# Designing a minibinder for a DUF6894 domain

The target is a DUF6894 domain-containing protein from Microvirga sp. VF16.

Target sequence: MPRYFFDIREGLGFRPDRAGEEFEDLGSAKAHAVGLAGEIAKAMPLEPSNHVVIVEVCNESKERLITVTVSLWFERAQVEDQPAQPWSA

Starting binder: SPRPLRFEDADGRAYVAEIRDGEILVRRASDLDAPPLYRFPIESPDDEHAFELRMTAVTLWLRDGYLAAMTVPR

This is the structural model for those sequences.
Amino acid sequence: MPRYFFDIREGLGFRPDRAGEEFEDLGSAKAHAVGLAGEIAKAMPLEPSNHVVIVEVCNESKERLITVTVSLWFERAQVEDQPAQPWSA
Amino acid sequence: SPRPLRFEDADGRAYVAEIRDGEILVRRASDLDAPPLYRFPIESPDDEHAFELRMTAVTLWLRDGYLAAMTVPR
């Protein structure tokens, strides 16, 4: 099976994939990259800001085959220091 | 008070999500007076649940008191 490499860029960080992983085809590798980007995104620290997570799928020759870019937005759902809002029907 | 989350889909369209009456309501940022395009019930605040906005490539979730949006590329 072909070996693919999943390089990760998030914030100021770059994490090259040195080992890679074998997948049956590019479609399977792409699905893995999408899942990986999503998991990284969900694990990021909760701060009110915009973020981008990038996963680059490369082959053994270091050619970039697919770039998966995930954009993120976070916002506090509740404000800690504010009393409960009065509610009206 | 809750603050609305502003985010974009893969095509650059802007949306606003807010929590109201145990639901997450999603509207186009350009038309906040219209009915919500999406409504998602919040069944448990302790469990992390992902909500997919069909046809937008956006996943929305609530975690630790934050509302978050993630846009997955084409």

Every structure and outcome here comes from a structural model, so the effects are plausible predictions that no experiment has checked.

## The binder's second strand

What comes of Glu18Arg and Asp21Asn, on the binder's second strand and the loop after it, where neither old residue has a steady target contact?

The pair is predicted to strengthen binding, and the result becomes the working design. Arg18 forms a salt bridge with the target's Glu80, Asn21 grazes target Asp81 and Gln82, and binder Pro2 now meets target Gln78. Removing two negative charges and adding a positive one probably suits this acidic stretch, though neither swap is tested alone.

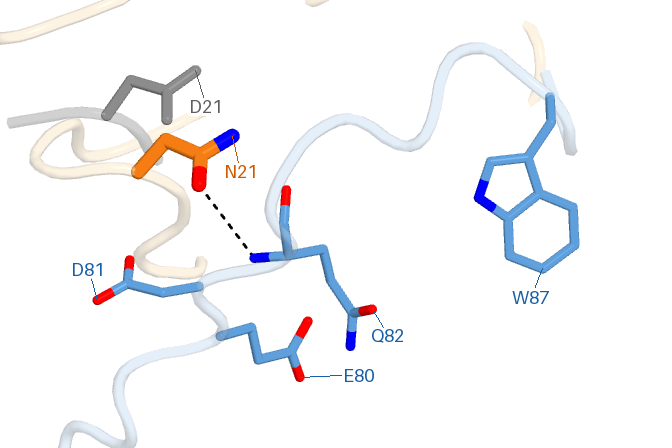
Asp21Asn near target Glu80, Asp81 and Gln82, with the old side chain gray, the new one orange and target residues blue. In every panel, a dashed line is a polar contact in that particular model; the description keeps to bonds found in a majority of the models.

## The pairing strand

The binder's seventh strand pairs with a target strand. There, Ala68 touches target Phe74, and Met70 touches target Gly38, Val70 and Leu72. What follows from Ala68Val and Met70Leu, together with Ala14Glu and Met55Asn at positions without steady contacts?

This design is predicted to bind much more tightly, and all four swaps are kept. Val68 adds a contact with target Leu72, Leu70 keeps the methionine's partners, and Glu14 and Asn55 stay clear of the target. Binder Glu48 gains a salt bridge to target Lys42, and binder Arg63 a hydrogen bond to the backbone of target Met44, while a few other contacts lapse. A better hydrophobic fit is plausible, but no single swap can take the credit.

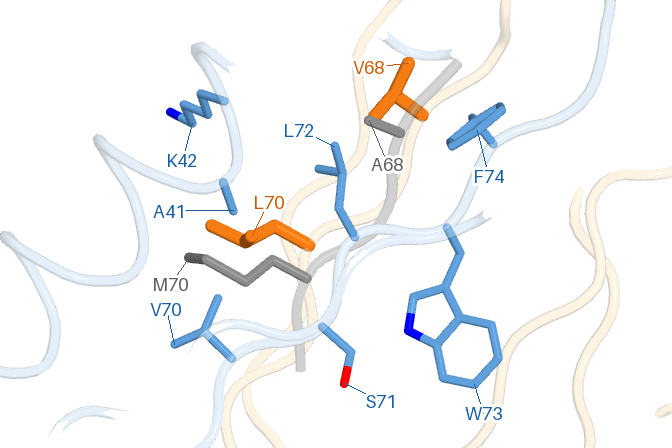
Met70Leu and Ala68Val with target Ala41, Lys42, Val70, Leu72 and Phe74.

## The loop facing target Lys42

How does Glu48Val fare, replacing the binder loop residue that forms that salt bridge with target Lys42?

It is predicted to weaken binding sharply and is dropped. The model cannot place this binder reliably, so its contacts are unknown. Valine is short, branched and uncharged, and probably offers the lysine no useful partner.

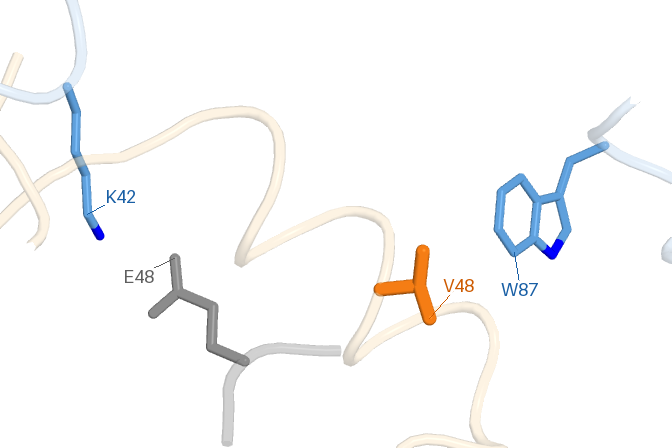
Glu48Val laid onto the earlier pose, with target Lys42 and Trp87.

And if the same salt-bridging glutamate becomes an aromatic residue, through Glu48Tyr?

Predicted binding is about unchanged, so the working design keeps Glu48. Tyr48 only brushes target Lys42, and binder Val68 picks up target Leu46. The salt bridge thus seems dispensable when a side chain long enough to approach the lysine takes its place.

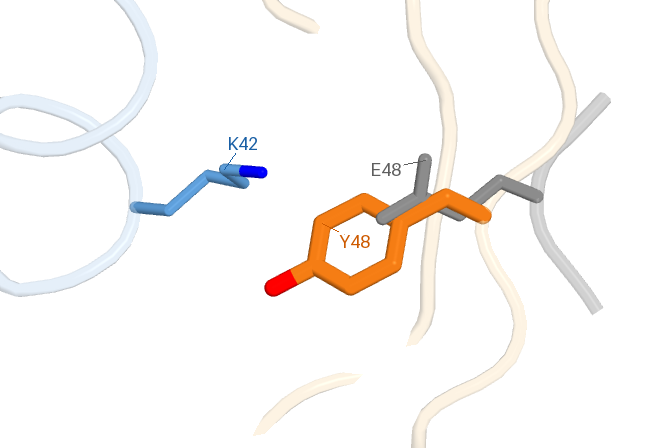
Glu48Tyr beside target Lys42.

## Along the paired strands and the N-terminus

Binder Tyr66 lies against target Leu46, Phe74, Glu75 and Arg76 and hydrogen-bonds to target Glu47, while Leu70 meets target Gly38, Val70 and Leu72. What do Tyr66Met and Leu70Asn do together?

They are predicted to destabilize the complex severely and are discarded. No dependable binding pose emerges. Losing a broad ring could be costly, as could putting a polar amide against hydrophobic residues, and this trial cannot separate the two.

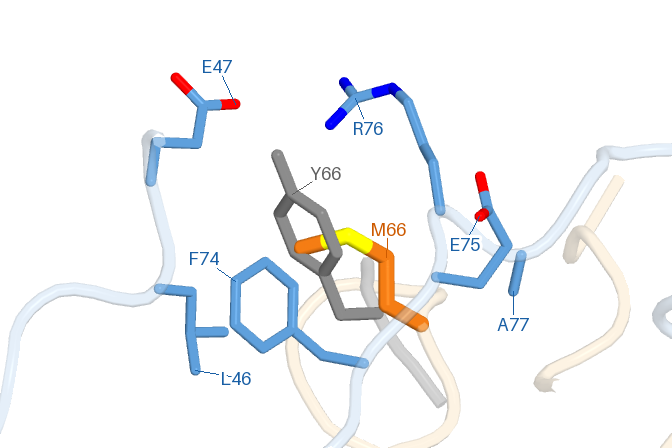
Tyr66Met laid onto the earlier pose, with target Leu46, Glu47, Phe74, Glu75 and Arg76.

What about Arg3His and Leu67Val? Both old residues engage target Glu75: Arg3 by a salt bridge from the binder's N-terminal loop, and Leu67 by a backbone hydrogen bond from the pairing strand.

The variant is predicted to bind far more weakly, and the working design stands. The binder shifts, leaving His3 in faint contact with target Glu75 and Arg76, and Val67 with target Ser71 and Trp73. The backbone bond from binder Gly65 to target Ala77 also goes. Disturbed strand pairing is a likely cause, though either swap could be behind it.

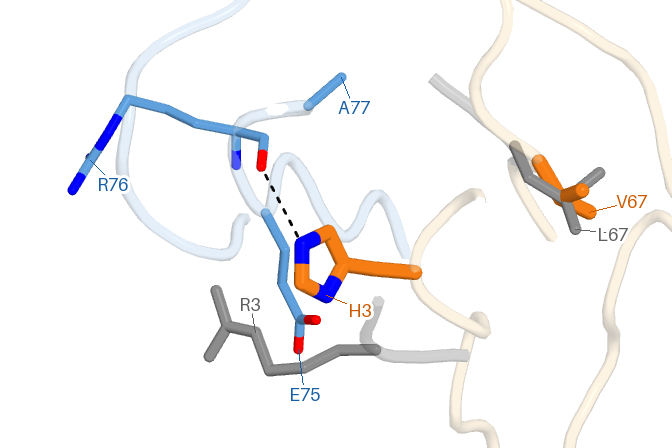
Arg3His and Leu67Val with target Glu75, Arg76 and Ala77, the old binder laid onto the new pose.

How does the design respond to Arg3Asn alone, at the same salt bridge with target Glu75?

Predicted binding holds roughly level, and Arg3 stays. Asn3 still rests against Glu75, without the charge pairing. That salt bridge appears to contribute little, which casts suspicion on Leu67Val in the previous trial without clearing histidine.

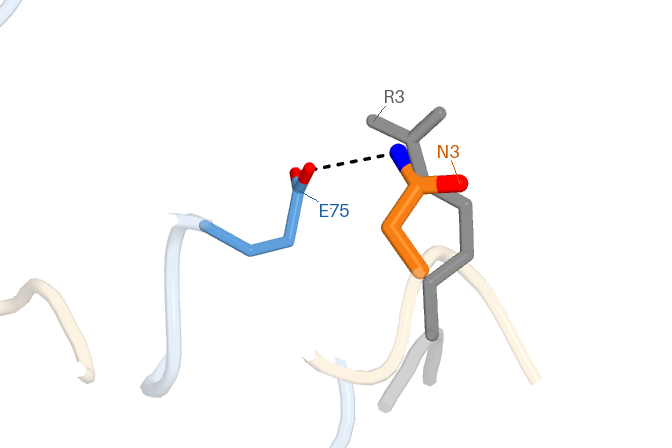
Arg3Asn next to target Glu75.

The next trial combines Pro2Phe, Phe7Leu, Gly65Phe and Pro73Ala. In the binder, Pro2 touches target Gln78 and Glu80, Phe7 touches Trp73, Gly65 bonds to Ala77 backbone to backbone, and Pro73 grazes Thr69. What happens?

The set is predicted to weaken binding greatly and is left behind. The model finds no trustworthy arrangement of the two chains. Glycine allows backbone angles that phenylalanine resists, and leucine would give target Trp73 no aromatic partner, but with four swaps these are only candidate explanations.

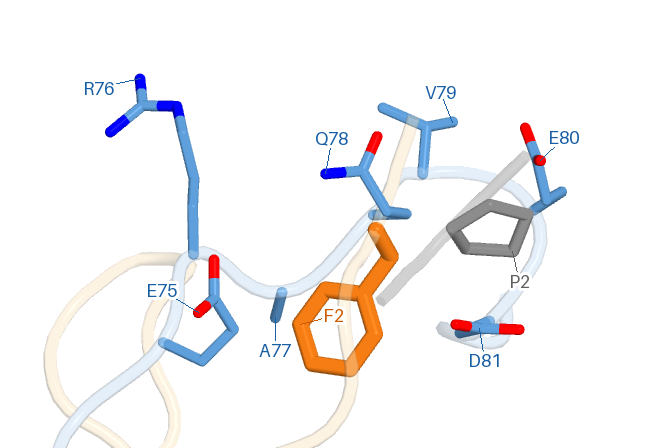
Pro2Phe laid onto the earlier pose, with target residues Glu75 through Asp81.

## Contacts with target Lys42 and Trp73

Glu48Asp keeps the negative charge of the binder residue that pairs with target Lys42, on a side chain one carbon shorter. What is the effect?

A large loss of binding strength is predicted, so Glu48 remains. Asp48 has no steady target contact, the pose moves, and binder Trp61 and Val68 both lose target Leu72. Since glutamate and tyrosine are tolerated while aspartate and valine are not, reach may matter more here than charge.

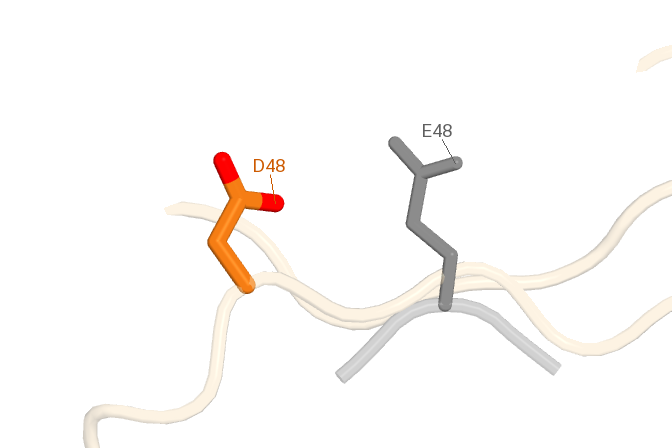
Glu48Asp, with the old binder laid onto the new pose and no target residue near enough to draw.

What does Phe7Lys do on the binder's first strand, where the phenylalanine rests against target Trp73?

It is predicted to destabilize the complex substantially and is not adopted. Lys7 finds no lasting partner on the target, the binder changes position, and its Leu5 also loses Trp73. Phe7 and Leu5 probably form a hydrophobic seat for the tryptophan, which a flexible, charged side chain cannot maintain.

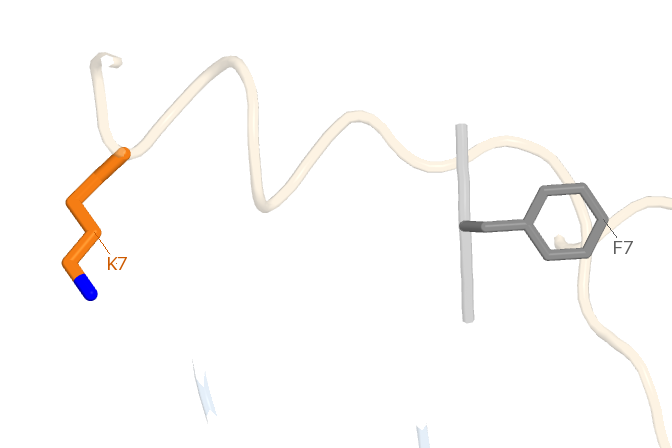
Phe7Lys, with the old binder laid onto the new pose and no target residue within drawing range.

## The hydrophobic middle of the interface

Binder Ala69 touches target Trp73 and bonds to its backbone, and Leu70 sits against target Gly38, Val70 and Leu72. How do Ala69Val and Leu70Ile affect the complex?

Its predicted stability is much the same, and the working design does not change. Val69 preserves both interactions with Trp73, and Ile70 keeps leucine's partners while adding target Lys42. Binder Val68 trades target Leu72 for Leu46, and two other contacts fade. Both new residues are hydrophobic and well suited to strands, which may explain the tolerance.

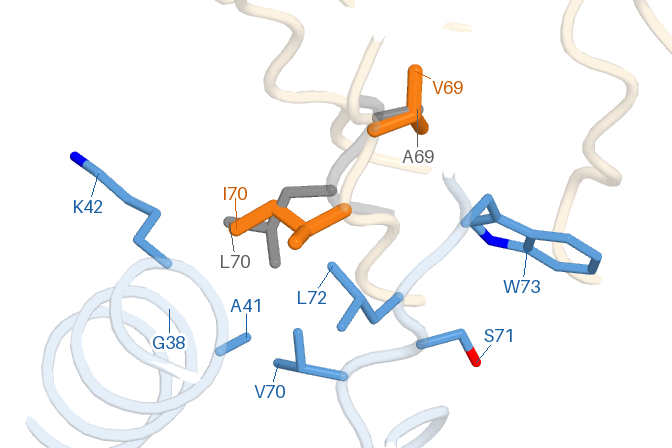
Leu70Ile and Ala69Val with target Gly38, Lys42, Val70, Leu72 and Trp73.

What if Val68Ala restores the binder's original residue, where valine now touches target Leu72 and Phe74?

The binder is predicted to bind more weakly, so Val68 is retained. Ala68 reaches only Phe74. Binder Leu70 also loses target Leu72, and Arg63 loses its bond to target Met44. Valine's extra bulk probably helps fill this hydrophobic patch, suggesting that it contributed to the earlier four-swap gain.

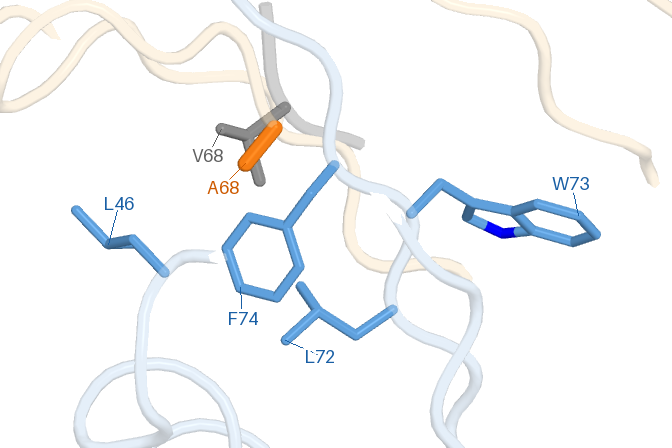
Val68Ala among target Leu46, Leu72, Trp73 and Phe74.

Binder Leu5 touches target Trp73, Phe74 and Glu75, and Leu70 touches target Gly38, Val70 and Leu72. Where do Leu5Phe and Leu70Lys lead?

Together they are predicted to weaken binding markedly, and neither is kept. Phe5 retains all of leucine's partners, whereas Lys70 loses Gly38, and binder Thr71 loses a hydrogen bond to target Trp73. A positive charge in a hydrophobic site near target Lys42 is the likelier problem, although crowding by Phe5 cannot be excluded.

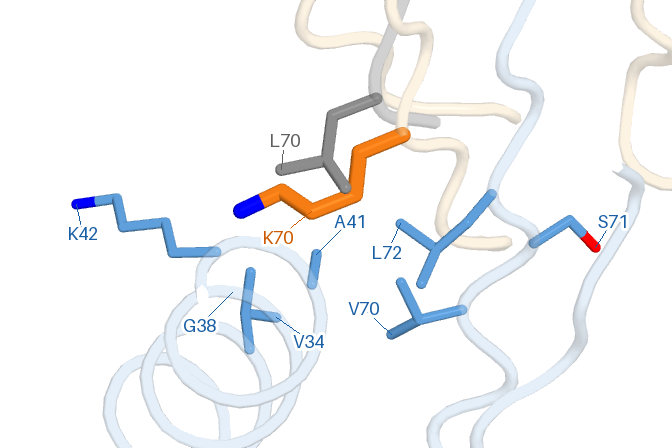
Leu70Lys with target Gly38, Ala41, Lys42, Val70 and Leu72.

## Around the target's helix and the loop after it

On the binder's sixth strand, Trp61 lies against target Lys42 and Leu72. What is the result of Trp61Phe?

The swap is predicted to stabilize the complex and joins the working design. Phe61 touches only Lys42. Nearby, binder Val68 gains target Leu46, and Leu70 exchanges target Gly38 for Lys42. The smaller ring may let its neighbors settle more comfortably, since its own contacts do not account for the gain.

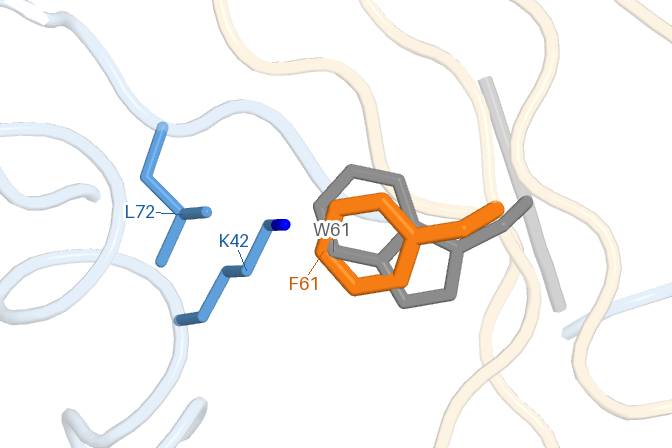
Trp61Phe beside target Lys42 and Leu72.

What follows from Arg54Ala, in a binder loop with no steady target contact, and Tyr66Trp, where tyrosine touches target Leu46, Phe74, Glu75 and Arg76 and hydrogen-bonds to Glu47?

This version is predicted to bind more tightly, and both swaps carry forward. Trp66 keeps those four packing partners without the Glu47 bond, and Ala54 remains out of contact. The broader ring may cover the patch better, but an indirect effect of Arg54Ala is also possible.

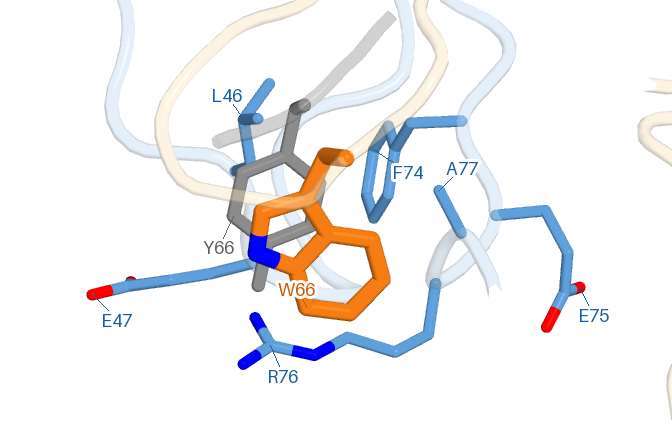
Tyr66Trp with target Leu46, Glu47, Phe74, Glu75 and Arg76.

How do Arg3Asn, Leu5Tyr, Leu67Met and Leu70Gln fare together? Binder Arg3 touches target Glu75, Leu5 spans Trp73 to Glu75, Leu67 bonds to the Glu75 backbone, and Leu70 now meets Ala41, Lys42, Val70 and Leu72.

The combination is predicted to destabilize the complex badly and is set aside. Its binding pose is too uncertain to yield contacts. Arg3Asn was neutral alone, so the other three are more suspect. Gln70 fits a pattern of poor results with polar residues at this position, though each came with other swaps.

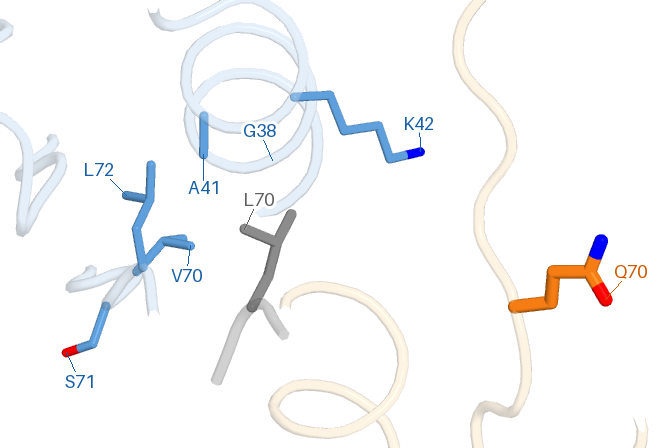
Leu70Gln laid onto the earlier pose, with target Gly38, Ala41, Lys42, Val70 and Leu72.

Binder Arg63, on the sixth strand, hydrogen-bonds to the backbone of target Lys42 and Met44 and touches Leu46. What does Arg63Tyr bring?

It is predicted to weaken binding steeply, so Arg63 stays. Tyr63 keeps the Leu46 contact but makes neither hydrogen bond, while binder Val68 loses target Leu46 and Leu70 loses target Ala41. Arginine probably caps exposed carbonyls at the end of the target's helix, which a rigid ring with one hydroxyl is poorly equipped to do.

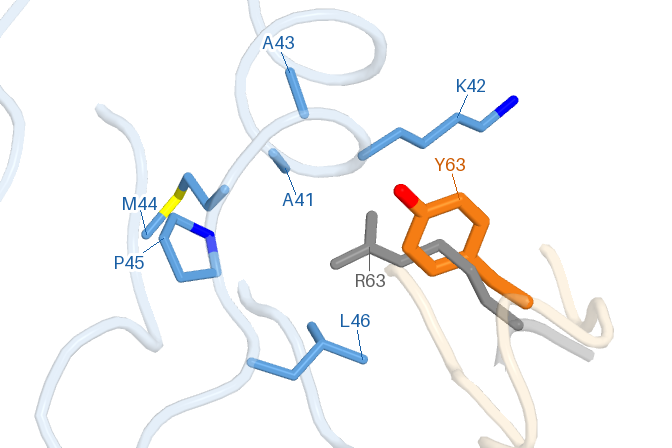
Arg63Tyr with target residues Ala41 through Leu46.

## What this target wants

The best design carries Ala14Glu, Glu18Arg, Asp21Asn, Arg54Ala, Met55Asn, Trp61Phe, Tyr66Trp, Ala68Val and Met70Leu. It is predicted to bind far more tightly than the starting binder, and its interface is modelled with confidence.

Final sequence: SPRPLRFEDADGREYVARIRNGEILVRRASDLDAPPLYRFPIESPDDEHAFELANTAVTLFLRDGWLVALTVPR

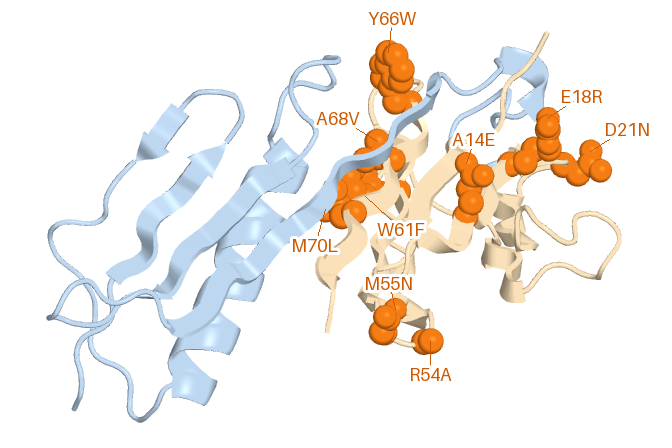
The final complex, with the target pale blue, the binder pale orange and side chains that differ from the start as orange spheres.

The predictions favor a binder that extends the target's sheet, with Gly65, Leu67, Ala69 and Thr71 making backbone hydrogen bonds to target Ala77, Glu75, Trp73 and Ser71. Along this binder strand they favor a large aromatic at 66, valine over alanine at 68, and leucine or isoleucine at 70. Binder Phe7 and Leu5 supply hydrophobic contact with target Trp73.

Near the target's helix, the predictions favor Arg63 for its bonds to the backbone, phenylalanine over tryptophan at binder position 61, and a long side chain such as glutamate or tyrosine at 48. Salt bridges appear less important: the one at binder position 3 is expendable, and the one from Arg18 is not among the final contacts.

The predictions argue against valine or aspartate at 48, lysine at 7 and tyrosine at 63. Polar or charged residues at 70 and replacements for Gly65 or Leu67 also look risky, though that evidence comes only from combined swaps.